# Fitting a nanobody to a DsrH family protein

The target is a DsrH family protein from the archaeon Methanothrix. The site of interest spans a helix and neighbouring strands, where a hydrophobic patch is bordered by charged side chains.

Target sequence: MGPVVFLVDSPPYSYERAFGALNAAAVCLPIGSAVALYADGVYLALADQRGHLAGLLYAYPEIDVFAHEPSMAERGLLSCDLLDRVEMLDDLEFVERIKSFRAMVVM

Starting nanobody: QVQLVESGGGLVQAGGSLRLSCAASGFTSSILAMGWYRQAPGKEREFVAAISIRGGNTYYADSVKGRFTISRDNAKNTVYLQMNSLKPEDTAVYYCAVLLLGGVTSLDDLVYWGQGTQVTVSS

In silico complex, binder last:
Amino acid sequence: MGPVVFLVDSPPYSYERAFGALNAAAVCLPIGSAVALYADGVYLALADQRGHLAGLLYAYPEIDVFAHEPSMAERGLLSCDLLDRVEMLDDLEFVERIKSFRAMVVM
Amino acid sequence: QVQLVESGGGLVQAGGSLRLSCAASGFTSSILAMGWYRQAPGKEREFVAAISIRGGNTYYADSVKGRFTISRDNAKNTVYLQMNSLKPEDTAVYYCAVLLLGGVTSLDDLVYWGQGTQVTVSS
């Protein structure tokens, strides 16, 4: 079995989806897991989100988190307070990073 | 219906040039990037070059930098690969690739592949 990436493409106002992605990544840690933020999912990268989501990321430092930088730029988020652990990737880097996983689950 | 139309391959002597083209049609979701991968007999498919659709950023494998140039028709989803100073080791099937995330549900759907075009560089 191989590592799994959870793609979050919905905004934080549907917290069930975003929260579910982080919990799913935590459950999958033994096989390797990451969270990819795309389109409206990039709002999860904001540092001033509800503390519970930031706390989950802090509790599970092994979960890699990366975001699609053009999606962030389109939304004006590059100048915002962002979570420390979010790696920014351009178009090619983002797709190639996702391809390096054995499976992708869209949340 | 989604289609990729590839052209421009063939046989050329070392030191020569070829220009590949790839026209994408029928895509309703956002295309992130277009480009080429290549596969020589007995080897894994490898990245060659890509151009991002929104920003126009270009990417090249180290083995082709300075020799290959990728460009895009601003008016539509067509990309071109100008291959100069070709070497026998450039011989491969070149696959046009469309990289997308909108509407995909699995890793197998991230890349839409063309049928491939043979490029043969003789010594």

Residues are numbered sequentially along each chain, not by an antibody scheme. All structures and outcomes here come from computation, not from laboratory measurement.

The binder starts out using all three of its binding loops, CDR1 to CDR3, and part of its framework. CDR3 lays several leucines on the hydrophobic patch, while CDR2 meets the target's acidic Glu74, Asp90 and Asp91. Each trial makes one or two replacements in the template, the best design so far, and is compared with it.

## Trial 1: L32M and Y59G

With L32M and Y59G, the binder is predicted to bind far more weakly than the template. Its Leu32, in CDR1, rests against target Tyr38, while Tyr59, in CDR2, touches target Asp90 and Leu92 and hydrogen-bonds to the former. The variant has no reliable placement. Glycine removes the whole aromatic side chain, a plausible cause, though the methionine may contribute.

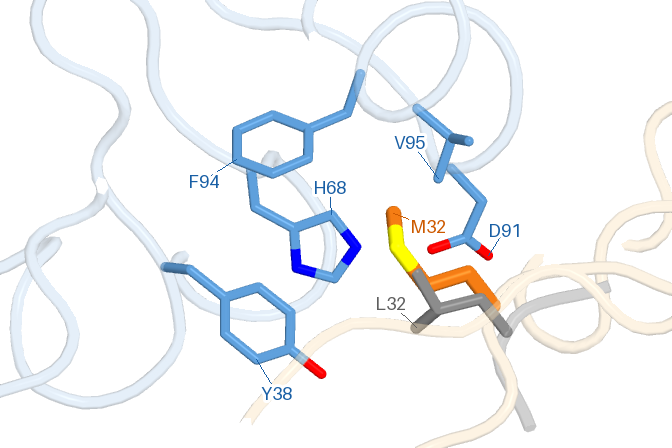
L32M near target Tyr38, Asp91 and Phe94, with the old side chain in gray, the new one in orange and target residues in blue. Only one of the repeated predictions is pictured each time, with dashes for its possible hydrogen bonds; some don't hold up in repeat predictions, and the text doesn't count them.

## Trial 2: L99F

With L99F, the binder is expected to hold the target about as well as before. In CDR3, Leu99 touches target Val95. Phenylalanine keeps that contact and reaches target Leu92, which binder Ala50 now meets too. The extra contact brings no clear benefit, and the template stays.

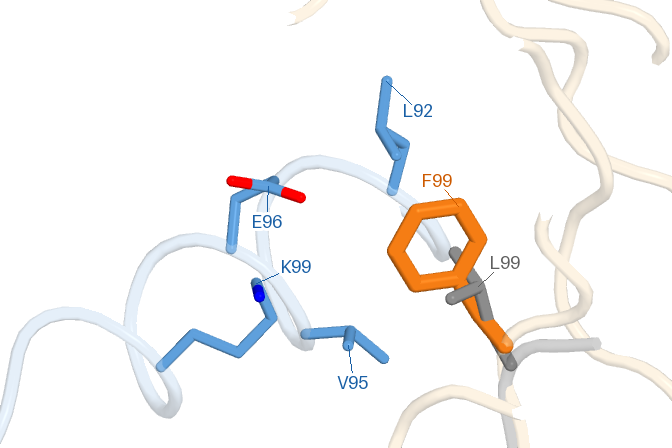
L99F beside target Leu92, Val95, Glu96 and Lys99.

## Trial 3: L32K and L99Q

Predicted affinity following L32K and L99Q falls sharply. The binder's two leucines lie against target Tyr38 and Val95, respectively, and the variant cannot be placed with confidence. Burying a charged or polar group costs favorable interactions with water, which may be the trouble at either position.

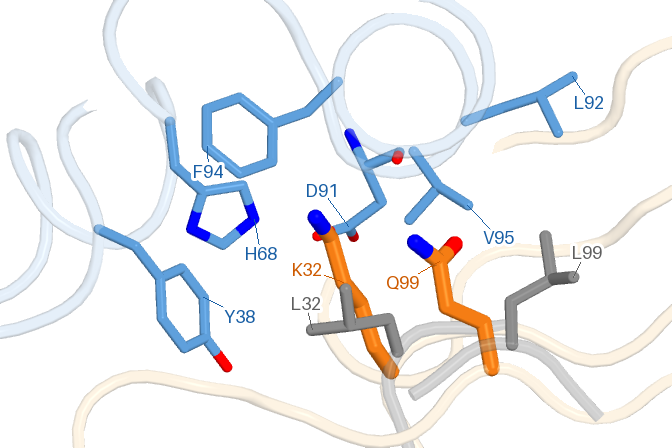
L32K and L99Q laid onto the earlier pose, near target Tyr38, Asp91, Leu92 and Val95.

## Trial 4: T105M and L107S

The binder carrying T105M and L107S is modelled as binding much more weakly than the template. In CDR3, Thr105 only grazes target Met104 and Val106, but Leu107 nestles among target Ile98, Arg102, Ala103 and Met104. No dependable pose emerges. A small, polar serine probably leaves that patch uncovered, although the two effects cannot be separated.

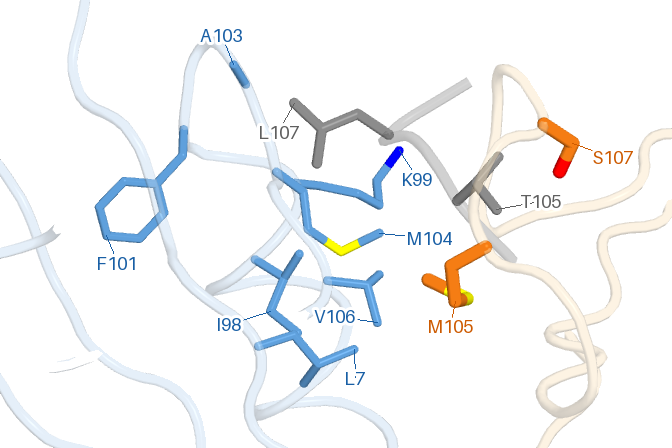
T105M and L107S laid onto the earlier pose, near target Ile98, Ala103, Met104 and Val106.

## Trial 5: S52A and L100S

With S52A and L100S, the binder is expected to bind less avidly. Ser52 in CDR2 sits against target Asp91, whereas Leu100 in CDR3 has no lasting target contact. The variant's position is uncertain. Alanine removes a hydroxyl beside an acid, and serine might alter CDR3's shape, so either could be responsible.

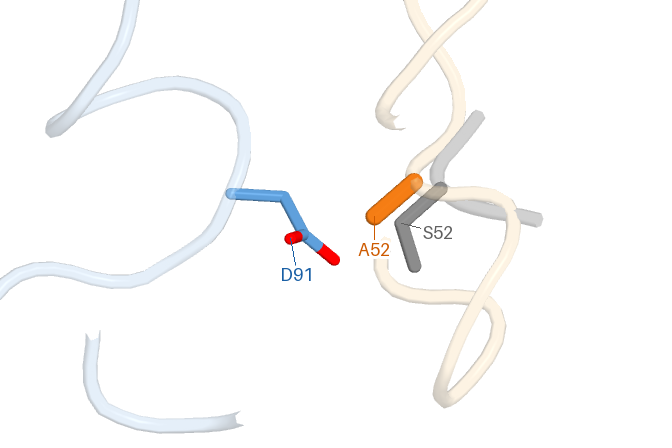
S52A next to target Asp91.

## Trial 6: L101M

Computed affinity increases following L101M. Leu101 in CDR3 contacts target Tyr38, Phe94 and Ile98, and methionine keeps these while also reaching target Leu7. Its longer, unbranched side chain seems to fit further into this hydrophobic pocket. The design with Met101 becomes the template.

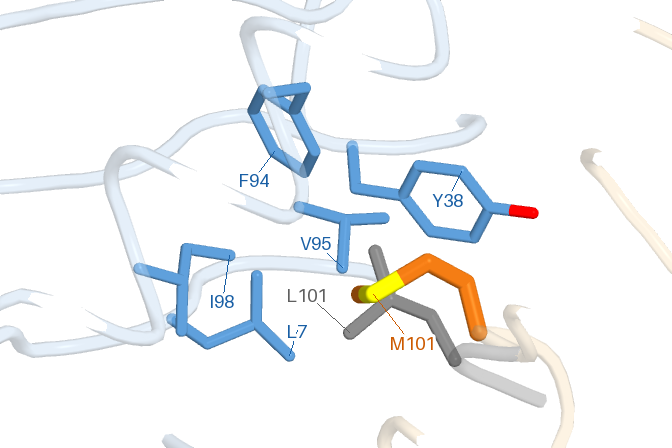
L101M among target Leu7, Tyr38, Phe94, Val95 and Ile98.

## Trial 7: A33V

The A33V binder is predicted to bind about as strongly as the template. Ala33 in CDR1 makes no consistent contact, while the larger valine reaches target Asp91 and Leu92. Touching more of the target makes little difference here, and the template is unchanged.

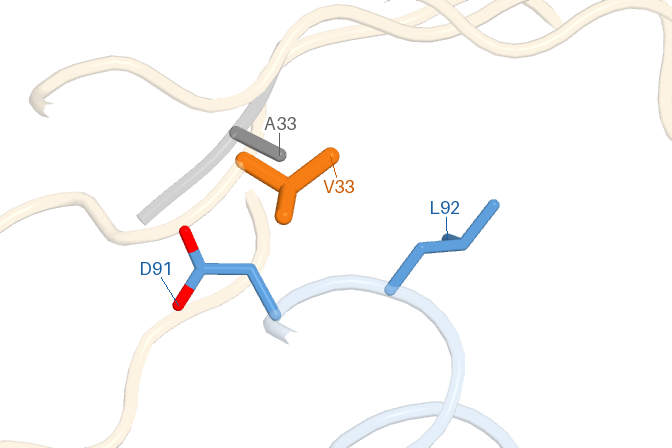
A33V beside target Asp91 and Leu92.

## Trial 8: R54E and M101L

With R54E and M101L, the binder is expected to bind far less avidly. Arg54 in CDR2 forms a salt bridge with target Glu74, and Met101 occupies the pocket by target Leu7. The variant finds no convincing pose. Returning to leucine undoes the earlier gain, and a glutamate facing an acidic surface probably adds repulsion.

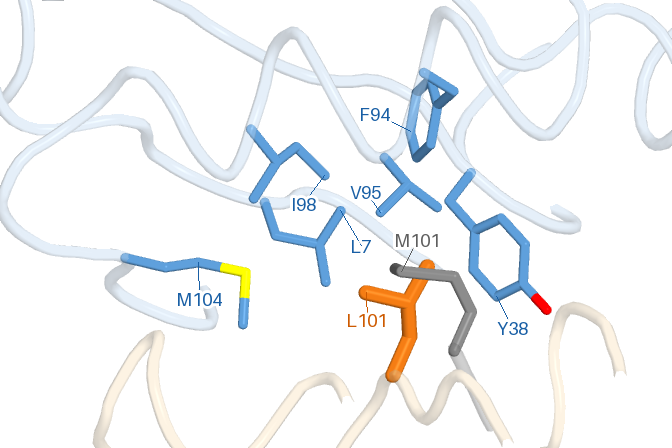
M101L among target Leu7, Tyr38, Phe94 and Ile98.

## Trial 9: S52Y and L107I

Modelled affinity drops steeply following S52Y and L107I. Binder Ser52 lies against target Asp91 and binder Leu107 against the patch around target Ala103, but their replacements cannot be located reliably. Tyrosine may be too bulky for the first spot, or isoleucine, which branches nearer the backbone, may be a poor shape for the second.

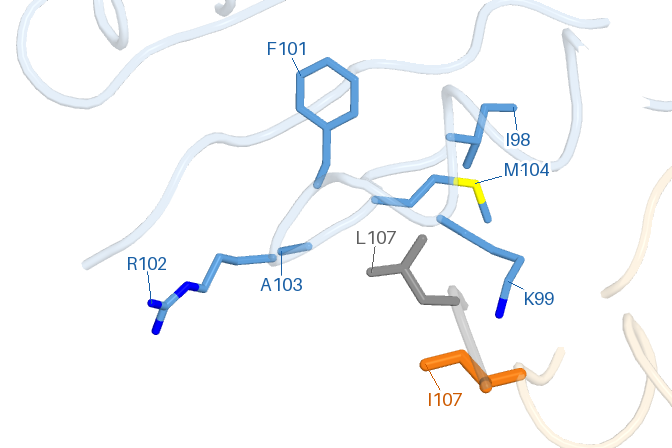
L107I laid onto the earlier pose, near target Ile98, Arg102, Ala103 and Met104.

## Trial 10: I53L and M101L

The binder with I53L and M101L is predicted to bind more weakly than the template. Position 53 in CDR2 has no stable target contact with either side chain. Leu101 retains target Tyr38, Phe94 and Ile98 but loses Leu7. Since this reverses trial 6, giving up methionine is the likelier cause.

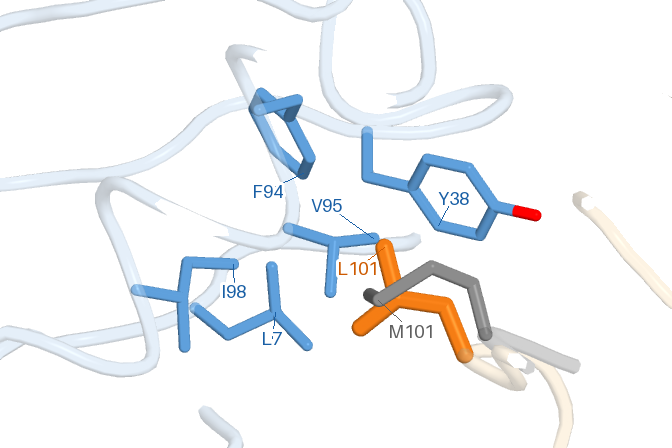
M101L beside target Leu7, Tyr38, Phe94, Val95 and Ile98.

## Trial 11: S30D and M101L

With S30D and M101L, the binder is expected to hold the target less tightly. Ser30 in CDR1 has no regular partner, and aspartate there merely brushes target Tyr38. Binder Leu101 again falls short of target Leu7, and whatever the aspartate contributes does not appear to compensate.

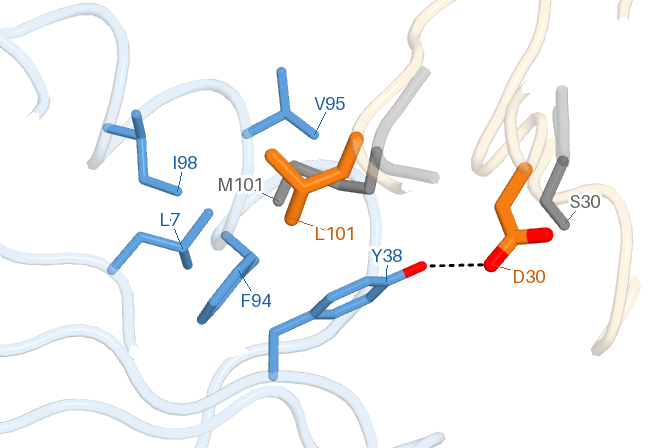
S30D and M101L with target Leu7, Tyr38, Phe94 and Ile98.

## Trial 12: L107F

Predicted affinity decreases greatly following L107F. Binder Leu107 fits against target Ile98, Arg102, Ala103 and Met104, whereas the phenylalanine variant has no trustworthy placement. This lone replacement suggests that being hydrophobic is not enough here: a rigid aromatic ring is probably too large or too flat for the space.

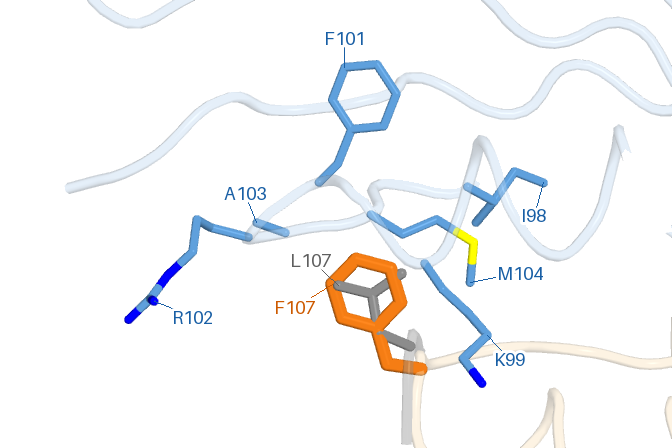
L107F among target Ile98, Arg102, Ala103 and Met104.

## Trial 13: L32V and R54K

The binder bearing L32V and R54K is computed to bind more weakly than the template. In this template Leu32 touches target Asp91, as does valine. Binder Lys54 preserves the salt bridge to target Glu74 and also rests against it. Both replacements are conservative, and the contacts do not explain the decline.

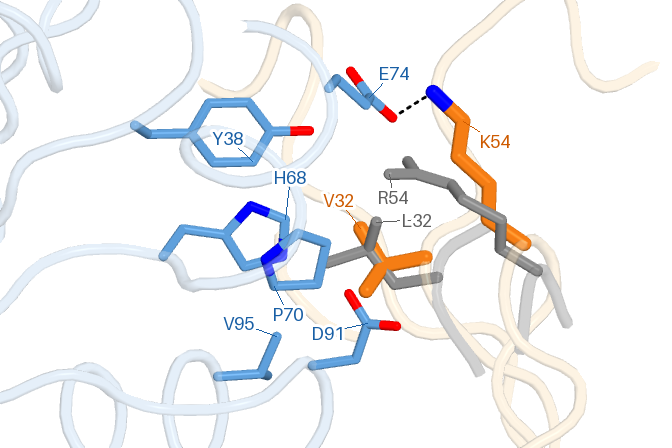
L32V and R54K near target Tyr38, Pro70, Glu74 and Asp91.

## Trial 14: T105P

With T105P, the binder is predicted to bind much less avidly. Its Thr105 only skims target Met104 and Val106, yet the variant has no well-defined pose. Proline restricts the backbone and removes an amide hydrogen, so it may distort the stretch of CDR3 that positions Met101 and Leu107.

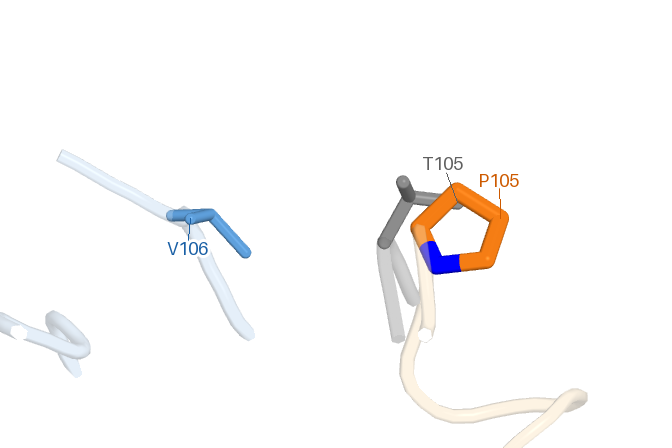
T105P next to target Val106.

## Trial 15: Y59F

Computed affinity falls a long way following Y59F. Binder Tyr59 leans on target Asp90 and Leu92 and hydrogen-bonds to Asp90. Phenylalanine lacks only the hydroxyl, yet the variant cannot be confidently positioned. That polar tip seems to matter at this acidic edge, though whether through this particular bond is uncertain.

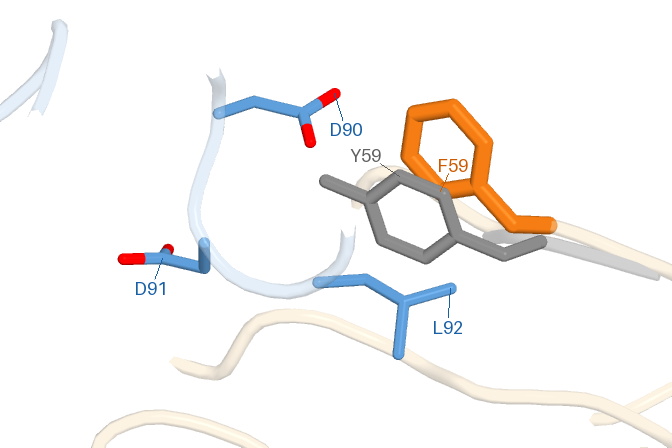
Y59F laid onto the earlier pose, near target Asp90, Asp91 and Leu92.

## Trial 16: R54E and L99V

The binder with R54E and L99V is modelled as binding far more weakly than the template. Its Arg54 pairs with target Glu74 and its Leu99 covers target Val95, while the variant's contacts are unresolved. Charge reversal is a suspect shared with trial 8, but neither trial isolates it, and the shorter valine may also lose contact.

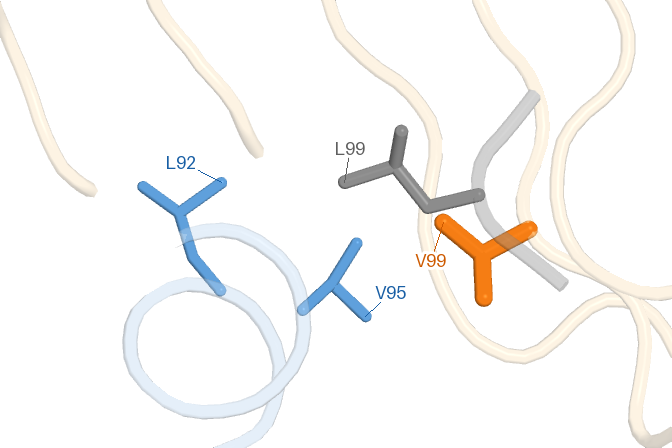
L99V laid onto the earlier pose, near target Leu92 and Val95.

## Trial 17: A33V and L99F

With A33V and L99F together, the binder is expected to bind more avidly. Val33 reaches target Asp91 and Leu92, which alanine does not, and Phe99 adds target Lys99 to the existing Val95 contact. Binder Ser52 also gains a hydrogen bond to target Asp91.

Each replacement alone is roughly neutral, so the two may cooperate in seating the binder against the helix. However, trial 2 tests L99F without Met101, which could also matter. Both replacements enter the template.

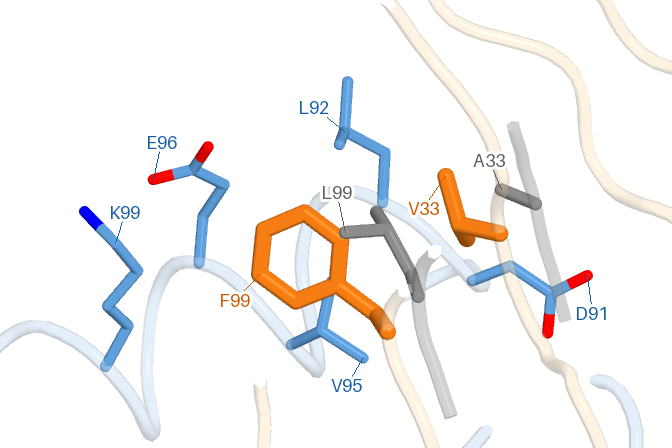
A33V and L99F beside target Asp91, Leu92, Val95 and Lys99.

## Trial 18: G55D and N57S

Predicted affinity rises following G55D and N57S. Neither CDR2 position has a persistent target contact beforehand, and Ser57 still has none. Asp55 sits near target Asp91, normally an unfavorable pairing of like charges, and binder Tyr59 loses its hydrogen bond to target Asp90.

Meanwhile, binder Arg54 gains contact with target Pro70 and a salt bridge to target Asp91. This rearrangement may outweigh the costs, though neither replacement can be credited alone. Both are carried forward.

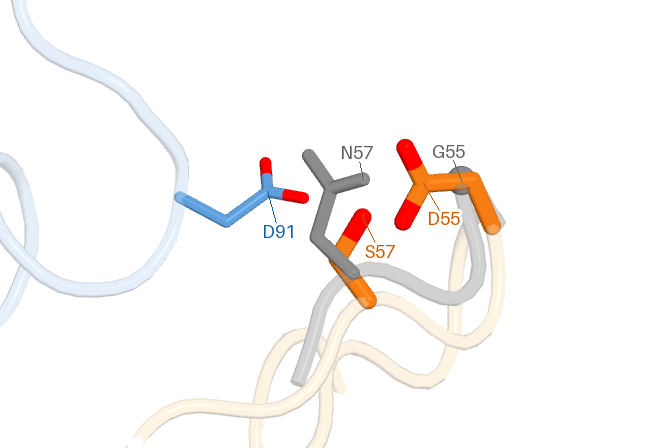
G55D and N57S with target Asp91.

## The resulting design

The best design overall comes from trial 18 and carries A33V, G55D, N57S, L99F and L101M. It is predicted to bind far more strongly than the starting nanobody, with moderate confidence in the modelled interface.

Final sequence: QVQLVESGGGLVQAGGSLRLSCAASGFTSSILVMGWYRQAPGKEREFVAAISIRDGSTYYADSVKGRFTISRDNAKNTVYLQMNSLKPEDTAVYYCAVFLMGGVTSLDDLVYWGQGTQVTVSS

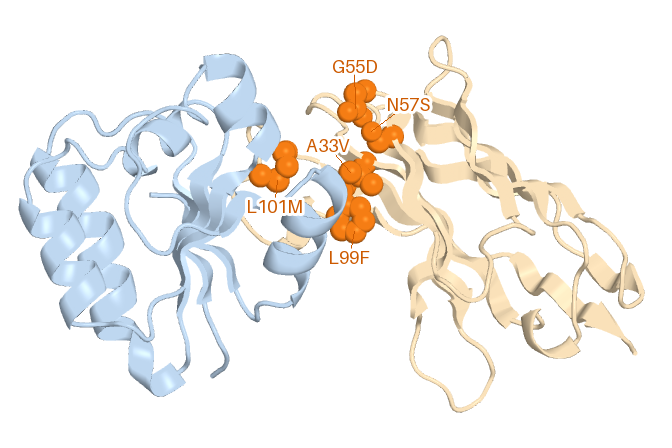
The whole final complex, with the target in pale blue, the binder in pale orange and side chains that differ from the start as orange spheres.

## What this target wants from a binder

The predictions favor closely fitted hydrophobic side chains in CDR3. Methionine is preferred to leucine at binder position 101, where it reaches target Leu7 as well as Tyr38 and Phe94. Leucine suits position 107, against target Ile98, Ala103 and Met104. Binder Val33 and Phe99 help as a pair, covering the target helix from Asp91 to Lys99.

At the acidic edge, the predictions favor keeping the binder's polar and positive residues: tyrosine at 59 beside target Asp90, and arginine at 54 and a small serine at 52 near target Asp91. The evidence is most direct for Tyr59, even though its hydrogen bond is absent from the final design. Positions 52 and 54, like Leu32, are only changed alongside others. Framework Tyr37 and Phe47 meet target Glu96 and Leu92, respectively, but remain untested.

The clearest things to avoid in the binder are phenylalanine at 59 or 107 and proline at 105, each of which sharply lowers predicted affinity on its own. Paired replacements also argue, less directly, against glutamate at 54, bulk at 52, and charged or polar side chains at 32, 99 and 107.